# Nanobody loops against a YtkA-like domain

The target was a YtkA-like domain-containing protein from Chloroflexota.

Target sequence: MQVDFAFICDYADASNKINALGIGFDTIMAQKAPVKHPSFFLVIQMRATIVEAGEKNFEVHLIDDDGREIVPSLKGKINIPRPPAGTENTGRIAMRYDNIEFPNFGSYSIHIVVEGHEMVRIPLRVAQAPGPVTQ

Starting nanobody, numbered sequentially rather than by an antibody scheme: QVQLQESGGGLVQSGGSLRLSCAASRNSPSINPDGWYRQAPGNQRELVASITSDGITNYVDSVKGRFTISRDIAENTVYLQMNSLNPEDTAVYYCKGEIESDWVTLDYWGKGTQVTVSS

Every structure and binding outcome here is a prediction from modeling, not a measurement.

## CDR1 and CDR3 along the target's strands

Under S30R and I99Y, the interface was predicted to become neither stronger nor weaker, so the starting sequence remained the reference. In CDR1, Ser30 had hydrogen-bonded to the backbone of target Arg96, whereas arginine only grazed target Ala14 and Ser15. In CDR3, Ile99 had rested against the target's hydrophobic Phe58, Leu74 and Met95. Tyrosine kept only Met95 and added a hydrogen bond to the target's Ala94 backbone. The nanobody adopted a different pose, in which gains apparently offset losses.

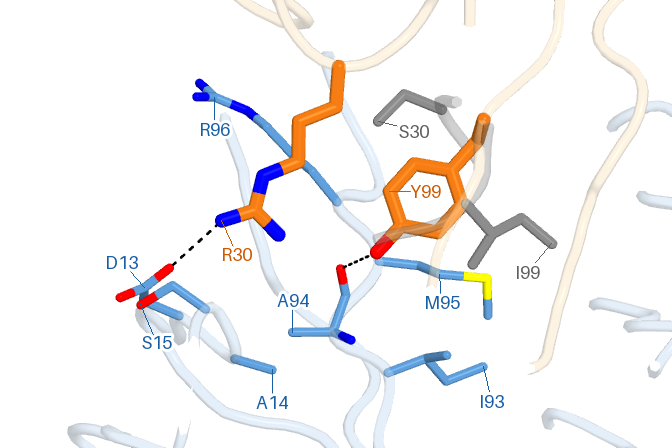
I99Y and S30R near target Ala14, Ser15, Ala94, Met95 and Arg96, with old side chains in gray, new ones in orange and target residues in blue. Here and below, any dashes link polar atoms that lie close in one sampled model; the discussion ignores those that don't recur across predictions.

When introduced into the reference, N27I and I99Y impaired predicted binding. Asn27 in CDR1 had made only faint contacts, and isoleucine reached target Arg96. Tyr99 gave up isoleucine's hydrophobic partners for target Ile93. The pose shifted, pulling binder Pro29 off target Leu74 and Tyr97 and breaking the backbone pairing of binder Ser30 with target Arg96. New contacts elsewhere apparently did not compensate.

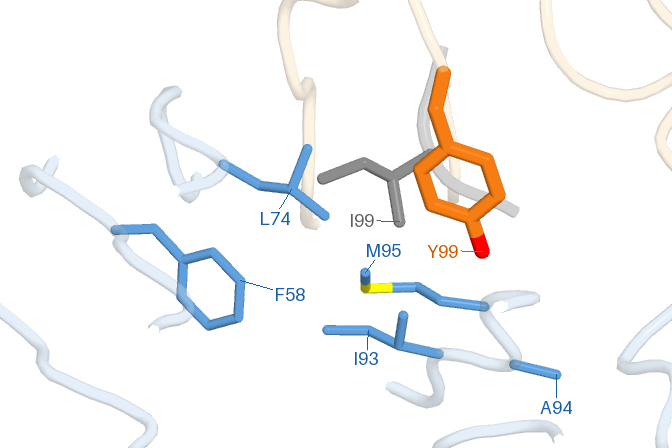
I99Y with target Phe58, Leu74, Ile93, Ala94 and Met95.

The design bearing S30I, V104T and Y108T was predicted to engage the target less tightly than the reference did. Ile30 kept the backbone pairing with target Arg96 and touched target Asp98, but lacked serine's hydrogen-bonding hydroxyl. In CDR3, Thr104 bonded to the backbone of target Asn79, which valine had simply touched. Thr108 lost the tyrosine's contacts with target Leu74 and Gly76. Either the missing hydroxyl or the missing ring could have contributed.

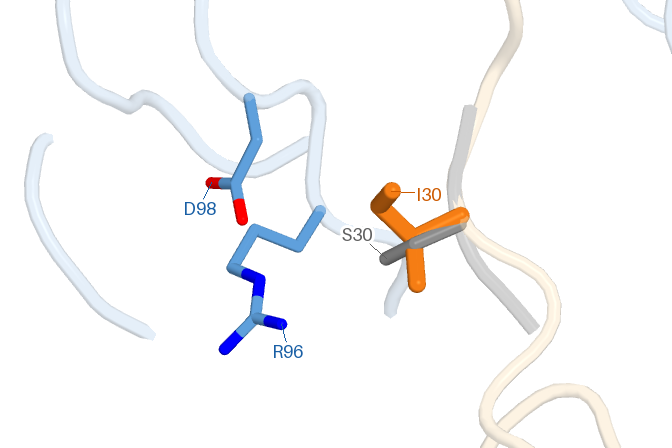
S30I beside target Arg96 and Asp98.

The I31V and S101Y design bound about as well as the reference in the prediction. Shortening Ile31 in CDR1 removed a marginal contact with target Leu74. In CDR3, Ser101 had touched target Ile93 and bonded to the backbone of target Arg92, while tyrosine lay across target Ile93, Ala94 and Met95. This broader contact may have balanced a shift in pose that again broke binder Ser30's backbone pairing.

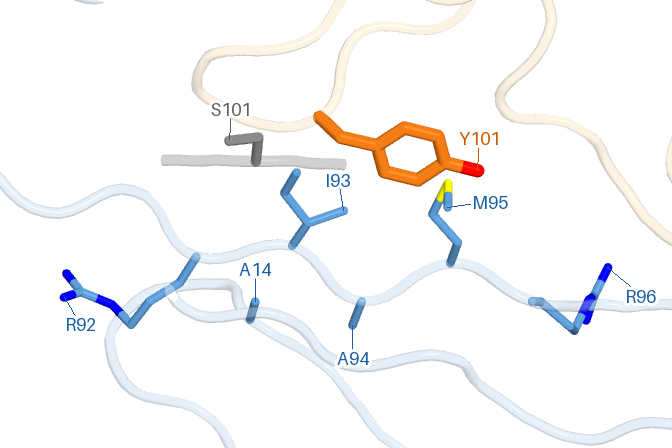
S101Y beside the target strand from Arg92 to Arg96.

Introduced together, N27I, S30Y and D102L produced a large loss in predicted binding. No reliable pose emerged, so the new contacts could not be read. Asn27 had contributed little, but Ser30 had bonded to target Arg96, and Asp102 in CDR3 had formed a salt bridge and hydrogen bonds with target Arg92. Replacing polar residues at both ends of that strand with bulkier ones may have been too disruptive.

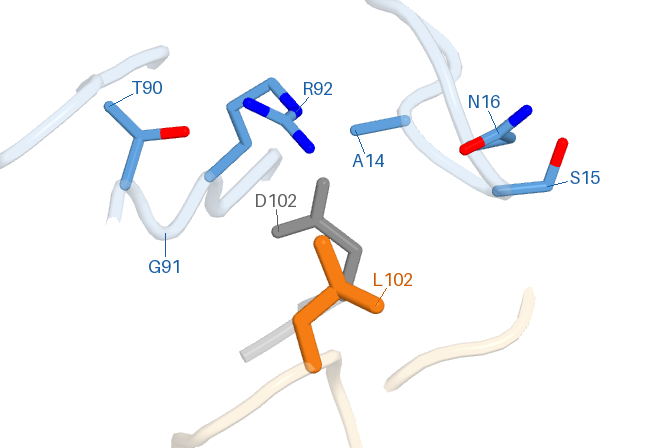
D102L near target Thr90, Gly91 and Arg92.

Under S28G, S30R and S101Q, the modeled interface became stronger, and this design became the reference. Ser28 in CDR1 had only skimmed the target, but glycine paired backbone to backbone with target Asp98, perhaps because it allows conformations that other residues resist. Arg30 kept the pairing with target Arg96 and formed a salt bridge with target Asp98, despite Arg96's like charge nearby. Gln101 still touched target Ile93, with its hydrogen bond now reaching the target's Ala94 backbone instead of Arg92. S30R had made no such bridge alongside I99Y, so its role seemed to depend on context.

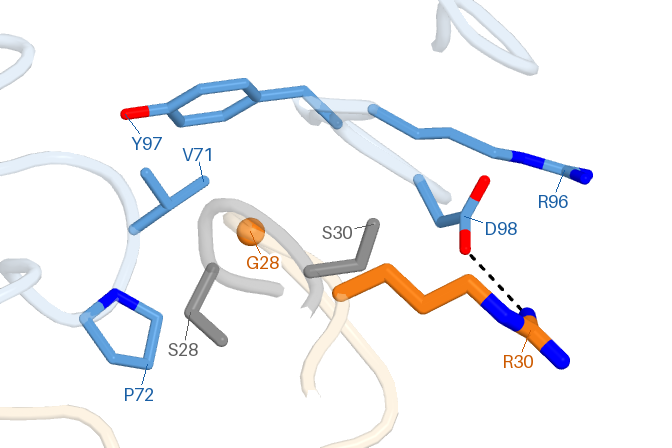
S30R and S28G with target Val71, Pro72, Arg96, Tyr97 and Asp98.

## The target's hydrophobic patch and the CDR3 tip

Added to this reference, I31V and I99S severely impaired predicted binding. Binder Ile31 had by now settled against target Leu74, while binder Ile99 only brushed target Leu74 and Met95. Neither smaller replacement held a contact, and binder Val2 also left target Leu74. Poorer cover of this hydrophobic patch was a plausible cause, although the lost contacts seemed modest for so large an effect.

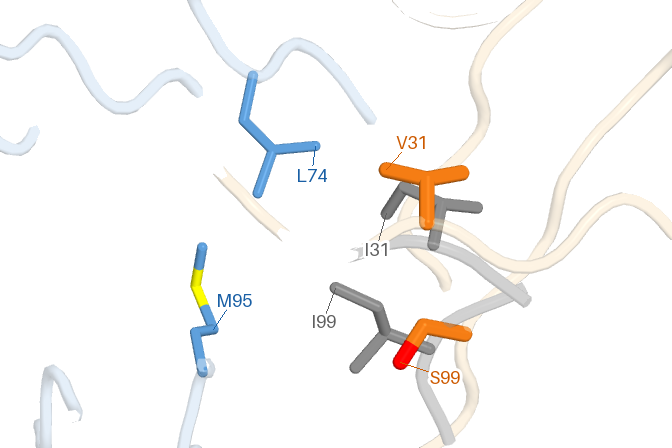
I99S and I31V near target Leu74 and Met95.

The design bearing G28N and W103Y was expected to hold the target less tightly than the reference did. Asn28 lost glycine's backbone bond to target Asp98. At the CDR3 tip, Trp103 had spread over target Ile80, Pro81, Asn89, Thr90 and Gly91. The smaller tyrosine kept much of this and paired with the backbone of target Asn79, but lost Asn89 and the hydrogen bond to Thr90. The pose also shifted, and neither substitution could be blamed alone.

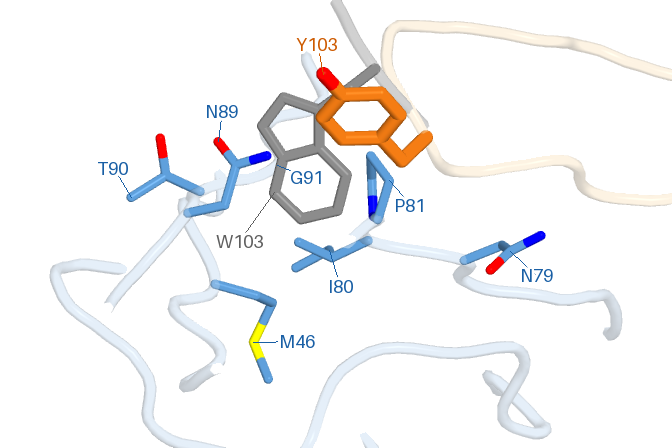
W103Y among target Asn79, Ile80, Pro81, Asn89, Thr90 and Gly91.

The D34N and V104F design bound better in the prediction, and both substitutions were carried forward. Binder position 34 made no lasting contact as either residue. Val104 had touched target Ile78 and Ile93, and phenylalanine extended this to target Met46, Phe58 and Arg92. The ring probably filled a largely hydrophobic site that valine had left partly empty, although an indirect effect of D34N could not be excluded.

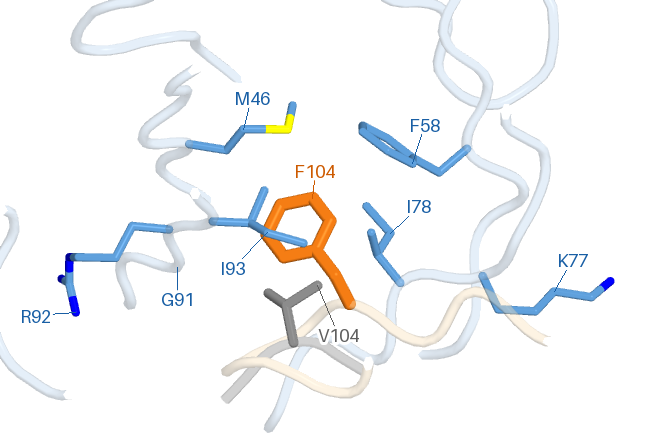
V104F among target Met46, Phe58, Ile78, Arg92 and Ile93.

Introduced into the new reference, Q101I, L106W and Y108E produced a large predicted loss in binding. Ile101 retained target Ile93 but lost glutamine's contact with target Ala14 and its bond to the target's Ala94 backbone. Further along CDR3, Leu106 had fitted against target Phe58, Leu74, Lys75 and Gly76, whereas the bulkier tryptophan met only target Leu74 and Ile93. Glu108 lost both tyrosine's contact with target Leu74 and its bond to the target's Lys75 backbone. The damage was probably cumulative.

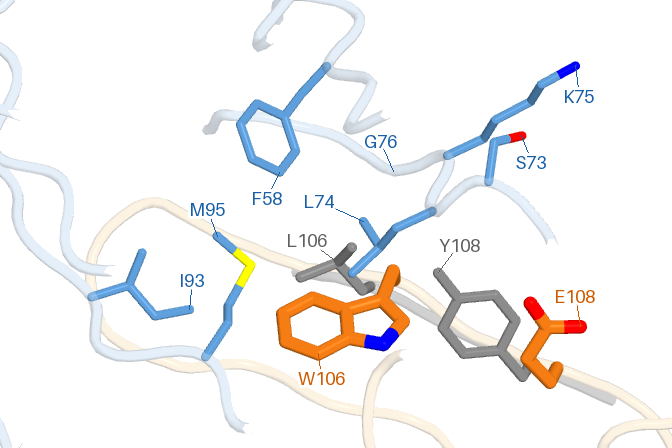
L106W and Y108E near target Phe58, Leu74, Lys75, Gly76 and Ile93.

## Around the target's Arg92, Arg96 and Asp98

Under R30T and Q101D, the interface was predicted to weaken. Thr30 kept the backbone pairing with target Arg96 and escaped the like-charge pairing, but offered target Asp98 a hydrogen bond in place of a salt bridge. Asp101 touched only target Ile93, losing target Ala14 and the bond to Ala94. Aspartate is shorter than glutamine and its charged side chain cannot donate a hydrogen bond, which may explain that loss.

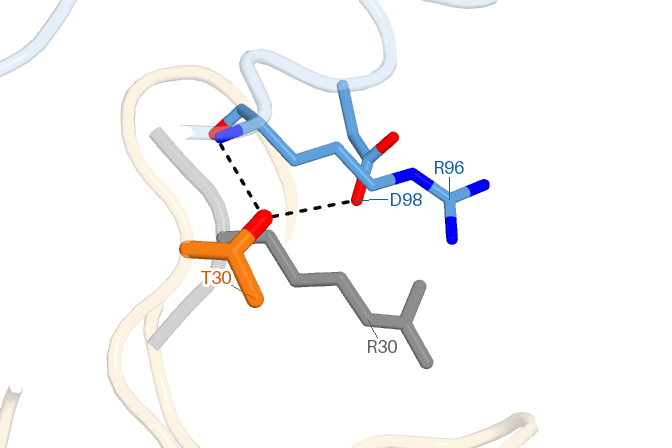
R30T beside target Arg96 and Asp98.

When introduced into the reference, P29R and D102S had essentially no effect on predicted binding and were not kept. Pro29 in CDR1 had nestled against target Val71, Leu74 and Tyr97, while arginine found no stable partner. Ser102 lost the salt bridge to target Arg92 but retained the bond to its backbone. The pose shifted, and CDR1 traded backbone bonds for contacts between binder Asn27 and target Arg96 and Asp98. The salt bridge thus appeared dispensable, at least in this arrangement.

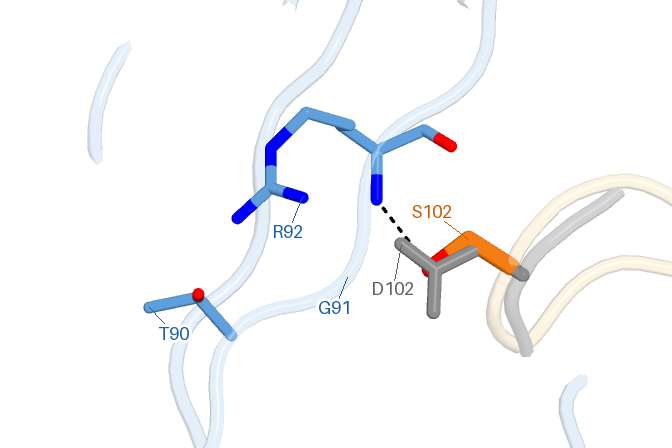
D102S beside target Thr90, Gly91 and Arg92.

The design bearing P29E and Y108R engaged the target less tightly than the reference in the model. Glu29 left proline's hydrophobic site, and Arg108 left tyrosine's place by target Leu74 and Lys75. In a shifted pose, both bonded to the backbone of target Arg96, while binder Arg26, Gly28 and Arg30 lost their backbone bonds. Since P29R had broken the same bonds without a net penalty, their loss alone did not explain the result.

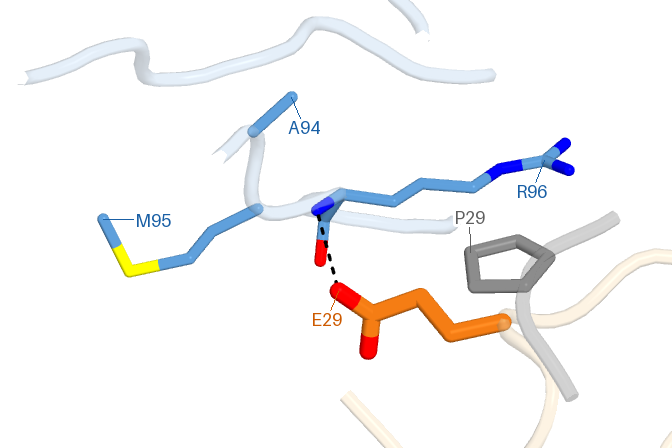
P29E near target Ala94, Met95 and Arg96, with the old binder laid onto the new pose.

## The flanks and center of CDR3

The E98G and D107E design was predicted to bind better and became the reference. Neither of these CDR3 positions made a persistent target contact before or after. Binder Trp103 gained target Ile78, while binder Leu106 lost target Phe58 and Gly76. The contacts did not explain the gain, though a change in loop shape or charge was possible.

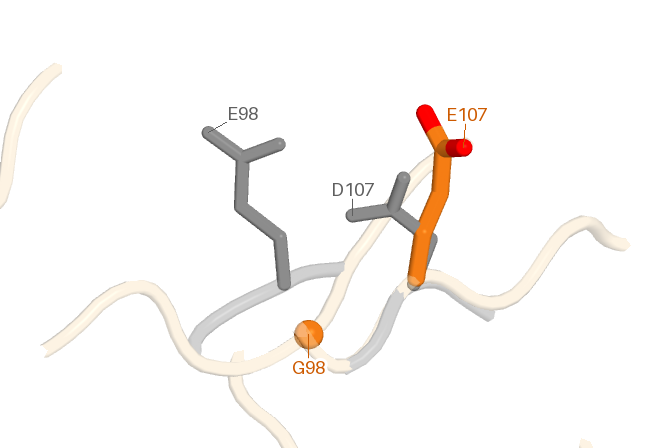
E98G and D107E, with no target residue close enough to be drawn.

Introduced into that reference, Q101D, D102F and F104V produced a loss in computed binding. Asp101 again lost glutamine's bond to target Ala94. Phe102 abandoned the salt bridge and hydrogen bond with target Arg92 for a contact with target Pro81. Val104 kept target Ile78 and Ile93 but no longer reached target Met46, Phe58 or Arg92. Both polar anchoring and hydrophobic filling appeared to suffer.

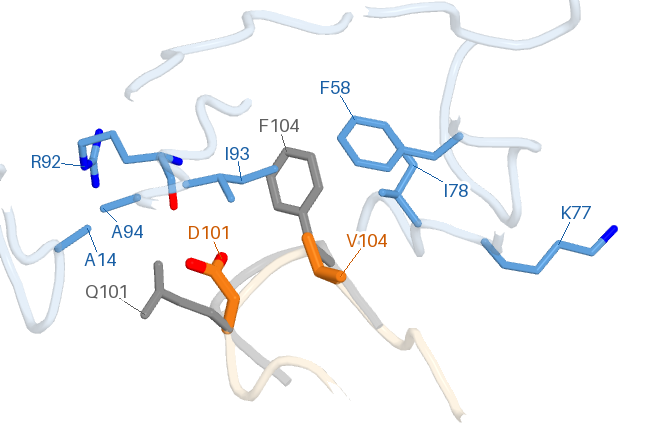
F104V and Q101D with target Ala14, Phe58, Ile78, Arg92, Ile93 and Ala94.

Under P29A, D102N and F104V, the predicted interface became weaker. Ala29 kept target Leu74 and Tyr97 but lost proline's contacts with target Val71 and Pro72. Asn102 preserved the bond to the target's Arg92 backbone without the salt bridge, much as serine had. Val104 lost target Met46 and Arg92. Given the earlier tolerance of D102S, reduced hydrophobic contact seemed the likelier cause, though no substitution was tested alone.

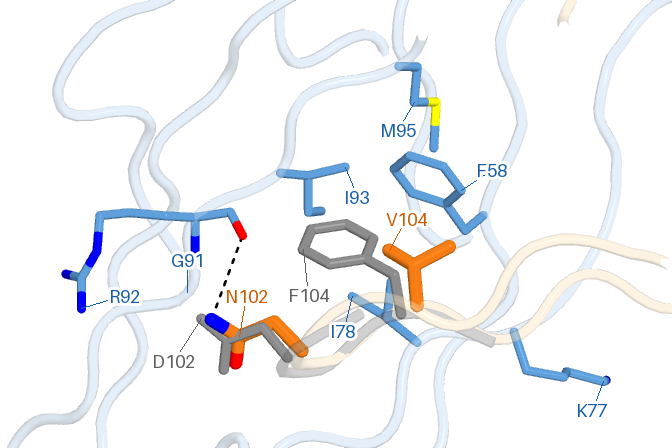
F104V and D102N with target Phe58, Ile78, Gly91, Arg92 and Ile93.

When introduced into the reference, G28Y and F104W impaired modeled binding. Tyr28 touched target Val71, Tyr97 and Ile100 but lost glycine's backbone bond to target Asp98, and binder Arg26 lost its bond to target Asn99. Trp104 kept all of phenylalanine's partners and added target Gly91. Disruption of CDR1 was therefore the more visible explanation, although crowding by the larger ring remained possible.

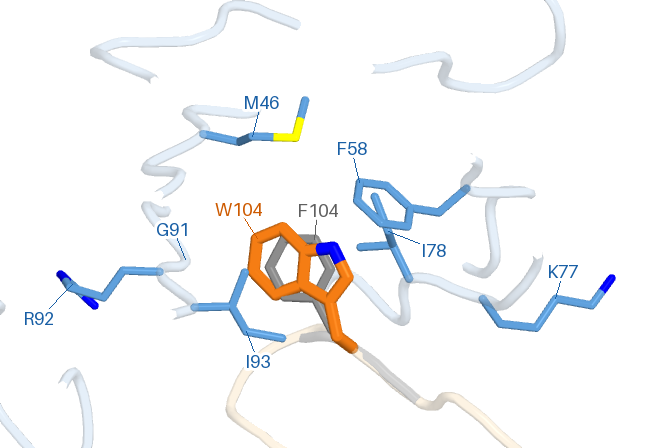
F104W among target Met46, Phe58, Ile78, Gly91, Arg92 and Ile93.

## What the target favored

The best design overall was the E98G and D107E reference, which also carried S28G, S30R, D34N, S101Q and V104F. It was predicted to bind far better than the starting nanobody, with a confidently modeled interface.

Final sequence: QVQLQESGGGLVQSGGSLRLSCAASRNGPRINPNGWYRQAPGNQRELVASITSDGITNYVDSVKGRFTISRDIAENTVYLQMNSLNPEDTAVYYCKGGIEQDWFTLEYWGKGTQVTVSS

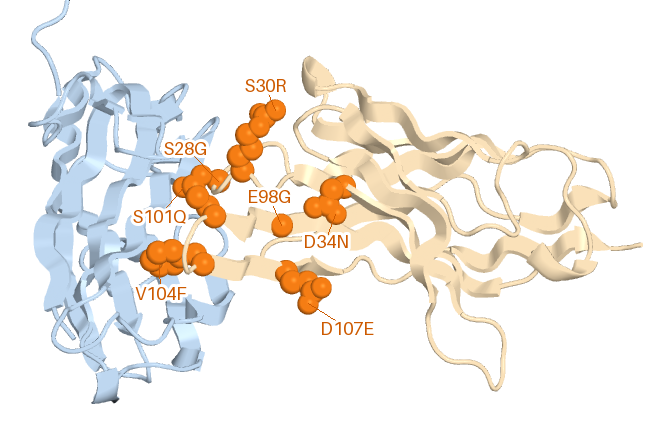
The whole final complex, with the target in pale blue, the binder in pale orange and side chains that differ from the start as orange spheres.

In CDR1, the predictions favored backbone bonding to target Arg96, Asp98 and Asn99, with glycine at binder position 28 and an arginine at 30 able to reach target Asp98. Binder Pro29 and Ile31 supplied hydrophobic cover around target Leu74.

In CDR3, they favored glutamine at 101 to reach the target's Ala94 backbone, and a small polar residue at 102 to bond with the target's Arg92 backbone. Binder Trp103 covered the surface around target Pro81 and Thr90, and Phe104 filled the site formed by target Met46, Phe58, Ile78 and Ile93. Binder Thr105 paired with the backbone of target Lys77, while Leu106 and Tyr108 lay by target Leu74 and Lys75.

The predictions disfavored designs with larger residues at binder position 28, serine at 99, aspartate at 101, bulky hydrophobic residues at 102, smaller side chains at 103 or 104, tryptophan at 106, or no tyrosine at 108. Because every substitution came with others, these were preferences inferred from combinations.